# Editing a nanobody against a YbaB/EbfC family protein

The target is a YbaB/EbfC family DNA-binding protein from Pseudonocardiaceae.

Target sequence: MQNGTDDHDLGEMRETYERLADGIRKFRDELTDMRVTADSADGLVSATVSGRGELVELHIDPRVFHAPDSRRLAEQIMGTIRFAAGCARQDVFELAKPFLPPDAEIDRTDVDFDPSLHQLDRALGRTR

Starting nanobody, numbered sequentially along the chain: QVQLQESGGGLVQAGGSLRLSCAASERLDSRYVVGWFRQGPGKEREFAAAILWKTGSTYYADSVKGRFTISRDNDKNTVYLQMNSLKPDDTAVYYCAAVKRDEYYVGLRESAYDYWGQGTQVTVSS

Predicted complex (target, then binder):
Amino acid sequence: MQNGTDDHDLGEMRETYERLADGIRKFRDELTDMRVTADSADGLVSATVSGRGELVELHIDPRVFHAPDSRRLAEQIMGTIRFAAGCARQDVFELAKPFLPPDAEIDRTDVDFDPSLHQLDRALGRTR
Amino acid sequence: QVQLQESGGGLVQAGGSLRLSCAASERLDSRYVVGWFRQGPGKEREFAAAILWKTGSTYYADSVKGRFTISRDNDKNTVYLQMNSLKPDDTAVYYCAAVKRDEYYVGLRESAYDYWGQGTQVTVSS
Repeated sequence: MQNGTDDHDLGEMRETYERLADGIRKFRDELTDMRVTADSADGLVSATVSGRGELVELHIDPRVFHAPDSRRLAEQIMGTIRFAAGCARQDVFELAKPFLPPDAEIDRTDVDFDPSLHQLDRALGRTR
Repeated sequence: QVQLQESGGGLVQAGGSLRLSCAASERLDSRYVVGWFRQGPGKEREFAAAILWKTGSTYYADSVKGRFTISRDNDKNTVYLQMNSLKPDDTAVYYCAAVKRDEYYVGLRESAYDYWGQGTQVTVSS
């Protein structure tokens, strides 16, 4: 906008904002509802994490106590949680891809901010 | 209801590559997880890889990570497992499996999957 007040320019900016806001709201809602569950290989430990990677639920099958080994159980729990969190991170990144540059990489992406920043940059003509 | 059929197995030298295919009898919707399991001689069936149909997200067992790649072709209702840098320990019958869930789910245990293929033999020679 060249500091003028053109109704077409303001209308286009409003439509762009509304489209971006709708997309970000849908992405936020999907993250809020996301639950990723993973099991250990023996099925005795199950972990559920949120789309933000927080542990939401942990299930331990009573059969682990037939031959108790607290160190092994702790390792299984940590491994299952890490696997579930890795799955969630991958799912969030894939869900975010439509709002990211085509060359985005999971290890270099801030999924909380980069989708909004990229869409805003496109709307301002700073990228494609 | 969904029928799965694997193909692409065979004999390969250590360090070689194979690509397995798993064709589904109907279009898989966004709630499916499709995975590959394998059973080596005298071993229990174990998880190898999975893909979540909703997002295309991929998951791998530690033993194959970096060497195996799971992918899909939605138009052909087919899942692929590209196996590179094969080792004799990769010798197994490879099974395609699928499950439909209402939420995100990645099962590492075979009992988590409802539909199974017949399996395809992969043999890696020393």

All structures and changes in binding described here are computed predictions, not laboratory observations.

## Step 1

Problem: In the binder's CDR3, Y104 hydrogen-bonds to target E30 and rests against M34, V36 and D91. What does Y104W do?

Solution: The design ranks far higher and becomes the reference. W104 keeps the packing and loses the E30 bond, while its backbone bonds to target D91 and the backbone of T37. The pose shifts, bringing binder V33 onto target F83 and breaking binder K54's salt bridge to target E30. The gain may owe more to this new seating than to the larger ring's own contacts.

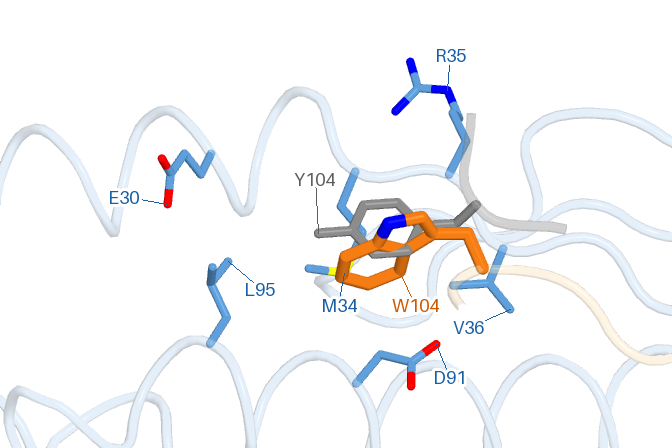
Y104W near target E30, M34, V36 and D91, with the old side chain gray, the new one orange and target residues blue. The close-ups each come from a single predicted structure, whose polar contacts are dashed; the text follows the consensus of the predictions, so the two can differ.

## Step 2

Problem: Binder A50 grazes target F83, while Y105 lies against target T37 and D39, hydrogen-bonding to the latter. How do A50K and Y105Q fare?

Solution: By the model, binding is far less likely. No reliable pose emerges. A buried lysine charge or the lost ring could be responsible.

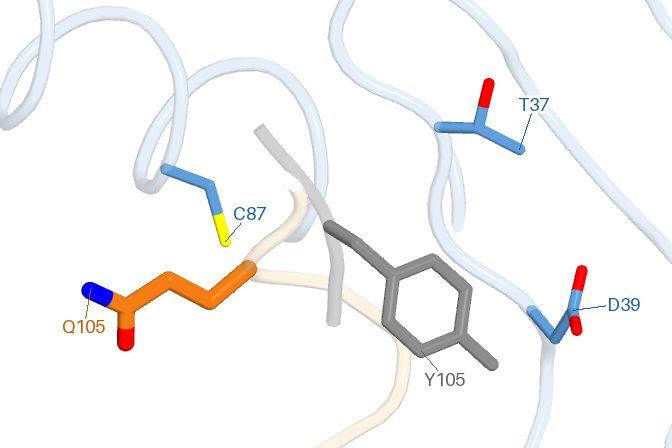
Y105Q beside target T37, D39 and C87.

## Step 3

Problem: Next to binder Y105 and its bond to target D39, V106 pairs with the target backbone at T37 and D39 and touches A38, F83 and C87. What follows from Y105I and V106T?

Solution: The variant ranks lower. Backbone pairing survives, but I105 loses target D39 and T106 loses A38. The missing hydrogen bond may matter, as may a hydroxyl placed against nonpolar F83 and C87.

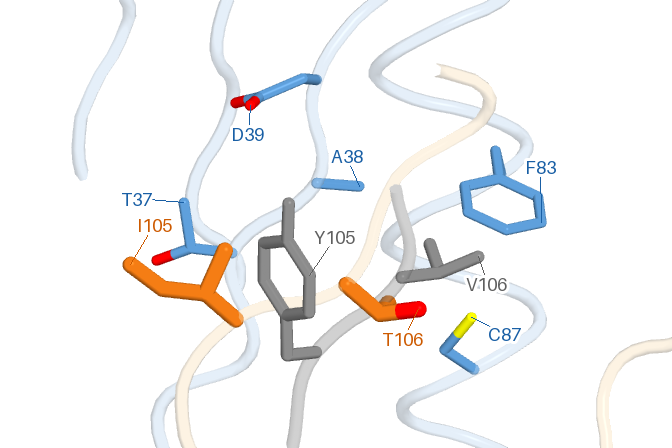
Y105I and V106T with target T37, A38, D39, F83 and C87.

## Step 4

Problem: In the binder's CDR2, T55 touches target Q90, and S57 just reaches target F83 and G86. What happens with T55Y and S57F?

Solution: This design is more likely to bind, by the model, and both edits enter the reference. Y55 contacts target Q90, F93, E94 and I106 and hydrogen-bonds to E94 and K97. F57 covers target G86, R89 and I106, and binder K54 gains a salt bridge to target E94. Together, the rings probably fill space along the helix that the short side chains leave open.

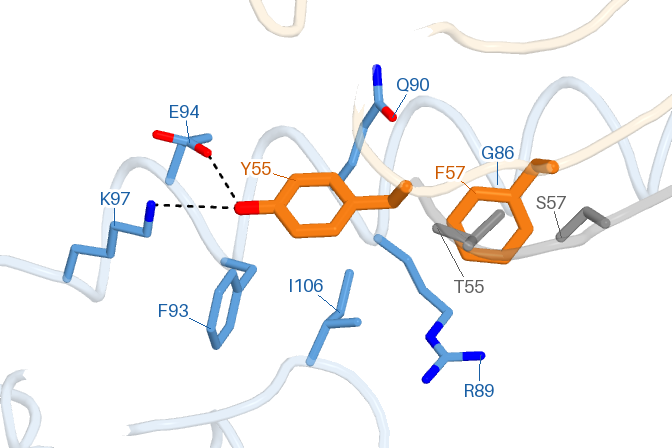
T55Y and S57F with target G86, R89, F93, E94, K97 and I106.

## Step 5

Problem: Binder Y55 bonds to target E94 and K97, and L108 sits against target S40, A41 and F83. Where do Y55F and L108Y leave the design?

Solution: It ranks far lower, with no dependable pose. Phenylalanine lacks the bonding hydroxyl, and tyrosine at 108 may crowd the target loop, but the two effects cannot be separated.

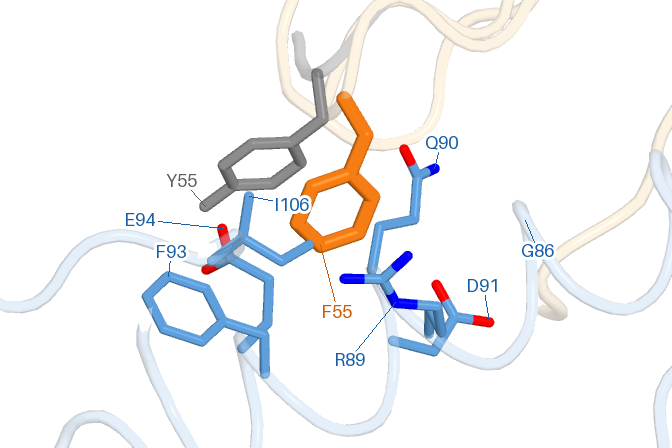
Y55F, laid onto the earlier design's pose, near target Q90, F93, E94 and I106.

## Step 6

Problem: Binder R31 brushes target D91, while Y55 and F57 cover the target helix from G86 to K97. What comes of R31I, Y55T and F57S?

Solution: The model finds binding much less likely. Neither I31 nor S57 holds a lasting contact, and T55 keeps only target I106. Losing the aromatic cover is a plausible cause, though R31I may contribute.

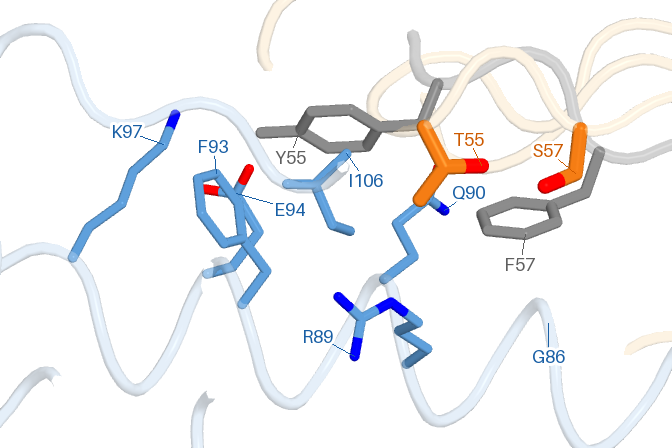
Y55T and F57S with target G86, R89, F93, E94 and I106.

## Step 7

Problem: Binder R109 rests on target G43. Does R109K change anything?

Solution: The rank is about the same, and the reference keeps R109. K109 touches target A41 and G43, suggesting that either long, positive side chain suits this loop.

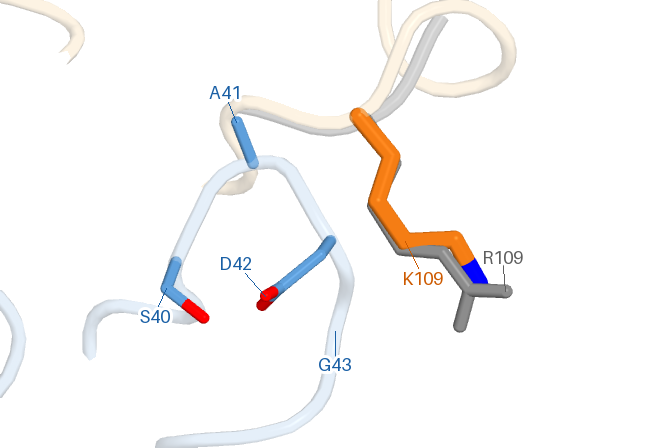
R109K beside target S40, A41, D42 and G43.

## Step 8

Problem: Binder Y55 bonds to target E94 and K97, R101 bonds to target C87's backbone and forms a salt bridge with D91, and W104 pairs with target T37. What do Y55F, R101K and W104Y do?

Solution: The combination ranks lower. F55 loses both hydrogen bonds, and K101 retains only the salt bridge. Y104 adds contacts with target M34, V36 and D91, apparently too little to offset those polar losses.

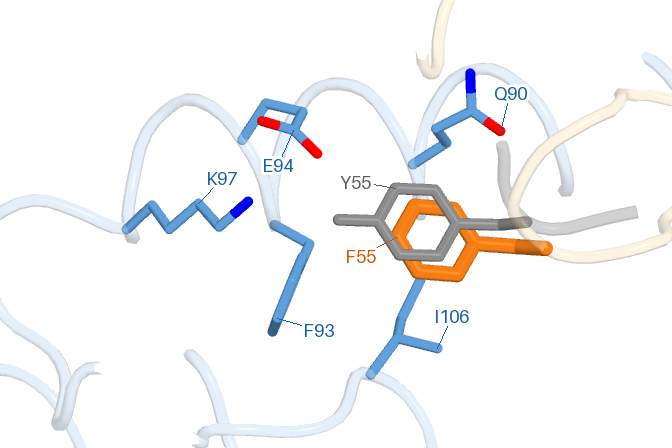
Y55F among target Q90, F93, E94, K97 and I106.

## Step 9

Problem: Binder S30 contacts target Q90 and E94, V33 meets target F83, and Y105 bonds to target D39. How does the design respond to S30E, V33W and Y105L?

Solution: It is far less likely to bind, by the model, which cannot place it with confidence. Possible causes are repulsion from target E94, crowding at F83 and loss of the bond to D39.

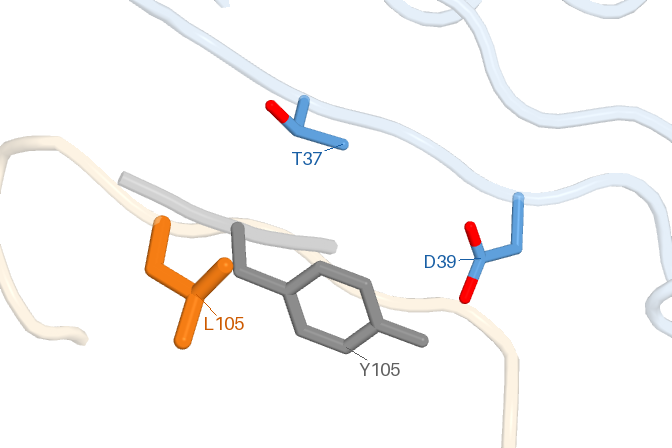
Y105L beside target T37 and D39.

## Step 10

Problem: Binder E103 skims target R35, V36 and D91, W104 pairs with target T37, and L108 contacts target S40, A41 and F83. What about E103Y, W104K and L108G?

Solution: This variant ranks far below the reference. Y103 reaches target M34 and D91, and K104 keeps the backbone bond, but G108 makes only glancing contact. Removing leucine plausibly leaves a gap and loosens the loop, although no edit is tested alone.

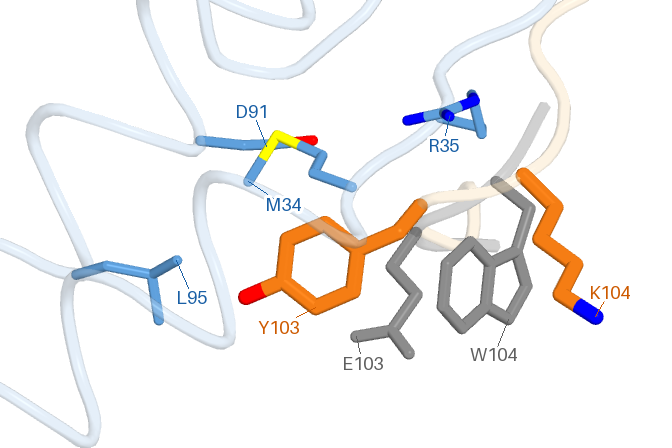
E103Y and W104K near target M34, R35, D91 and L95.

## Step 11

Problem: Binder Y59 lies against target G79 and F83. What is the effect of Y59L?

Solution: Binding is about as likely as before, by the model, and Y59 stays. Leucine touches the same residues, so the ring and hydroxyl seem dispensable.

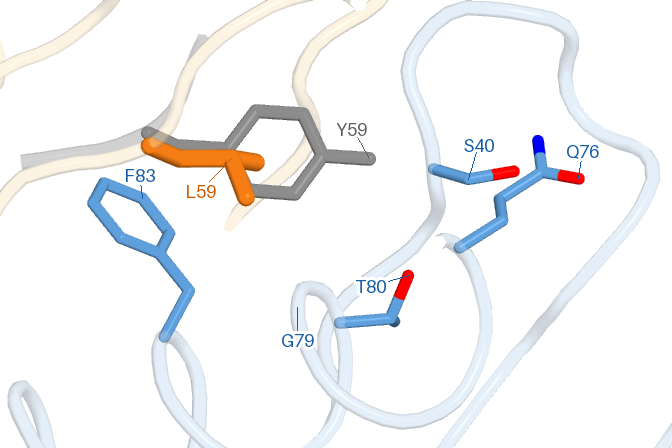
Y59L near target G79, T80 and F83.

## Step 12

Problem: At that same contact with target G79 and F83, how does the binder edit Y59V compare?

Solution: It ranks roughly level with the reference, which is retained. Even valine reaches both residues, so a modest nonpolar surface appears sufficient.

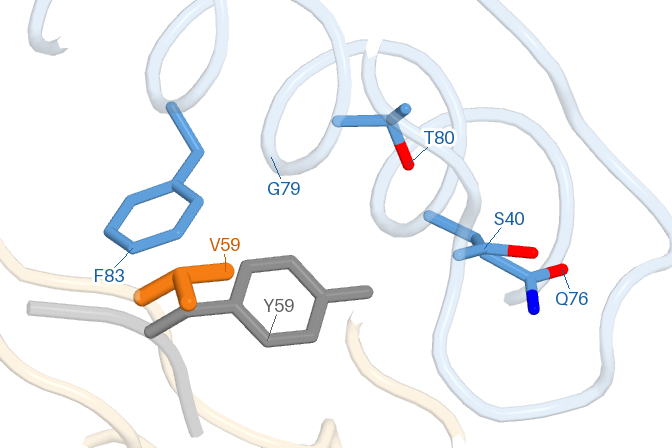
Y59V near target G79, T80 and F83.

## Step 13

Problem: Binder F57 covers target G86, R89 and I106, and Y59 meets target G79 and F83. What if F57W accompanies Y59V?

Solution: The pair ranks lower. W57 keeps only target G86, and V59 only F83. Since Y59V alone is neutral, tryptophan probably fits poorly here, at least alongside valine.

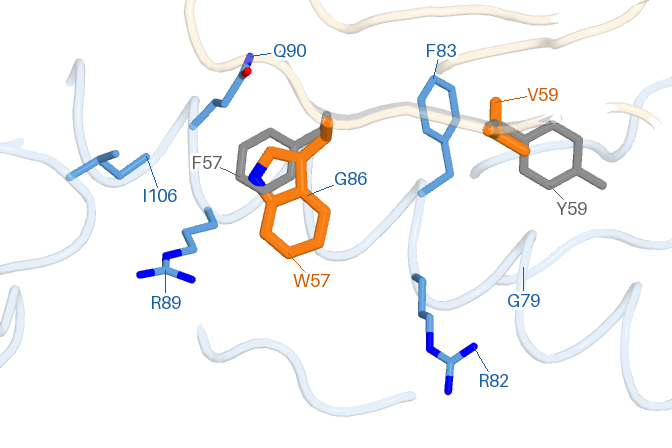
F57W and Y59V with target G79, F83, G86, R89 and I106.

## Step 14

Problem: Binder E103 lightly touches target R35, V36 and D91, W104 pairs with target T37, and G107 grazes target D39. What results from E103R, W104T and G107N?

Solution: The design ranks higher, and all three edits join the reference. Its contacts are essentially unchanged and do not explain the gain. Arginine might suit nearby target D91, and threonine might favor an extended backbone, but no single edit can be credited.

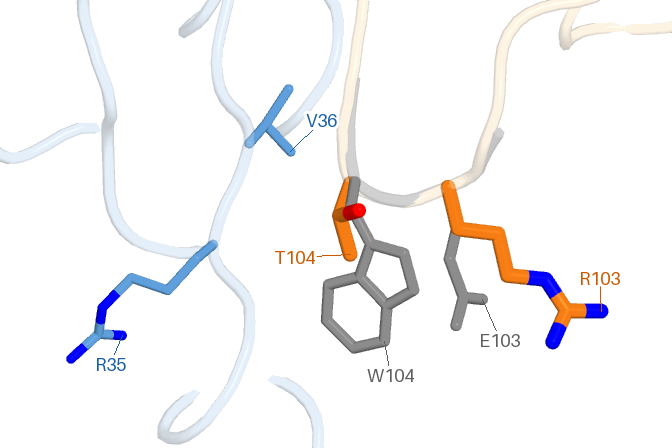
E103R and W104T beside target R35 and V36.

## Step 15

Problem: Binder Y55 and F57 cover the target helix and I106, while T104 pairs with target T37. How do Y55T, F57S and T104I turn out?

Solution: By the model, the variant is less likely to bind. I104 preserves the backbone bond, but T55 touches only target Q90, S57 scarcely reaches the helix, and binder K54 loses its salt bridge. The missing rings are again the likely cause.

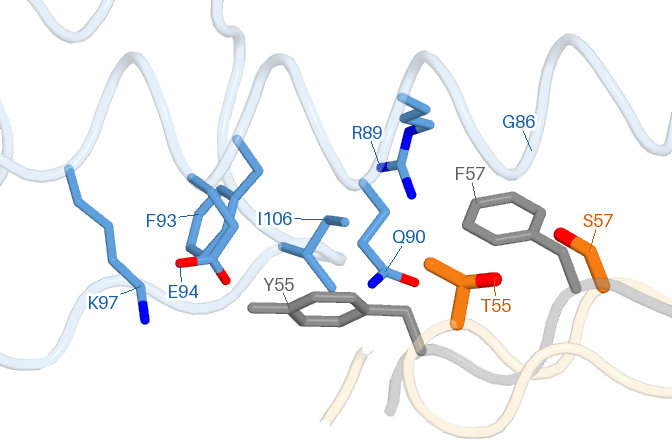
Y55T and F57S with target G86, R89, Q90, E94, K97 and I106.

## What the target wants

The best design comes from step 14. It carries T55Y, S57F, E103R, Y104T and G107N relative to the start, ranks far higher, and has a confidently predicted interface.

Final sequence: QVQLQESGGGLVQAGGSLRLSCAASERLDSRYVVGWFRQGPGKEREFAAAILWKYGFTYYADSVKGRFTISRDNDKNTVYLQMNSLKPDDTAVYYCAAVKRDRTYVNLRESAYDYWGQGTQVTVSS

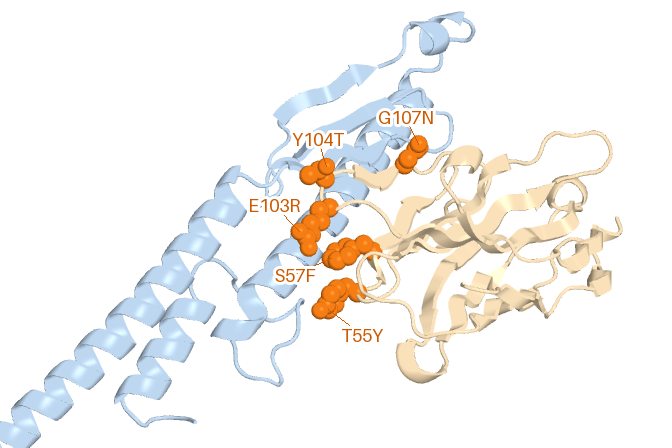
The final complex, with the target pale blue, the binder pale orange and side chains that differ from the start as orange spheres.

The predictions favor a CDR3 whose backbone at 104, 106 and 108 pairs with the target strand at T37 and D39. Position 104 needs no ring, at least alongside R103 and N107. The favored designs keep binder Y105 bonded to target D39, nonpolar V106 and L108 against target F83, and R101 paired with target D91.

In CDR2, they favor Y55 and F57 together on the target helix, with the tyrosine hydroxyl reaching E94 and K97. Binder position 59 tolerates leucine or valine, and 109 accepts lysine.

The predictions argue against shrinking binder 55 and 57 together, or enlarging 57 to tryptophan. Replacing Y105 or L108, removing the Y55 hydroxyl and adding bulk at 33 or 50 also look unfavorable, though that evidence comes entirely from combined edits.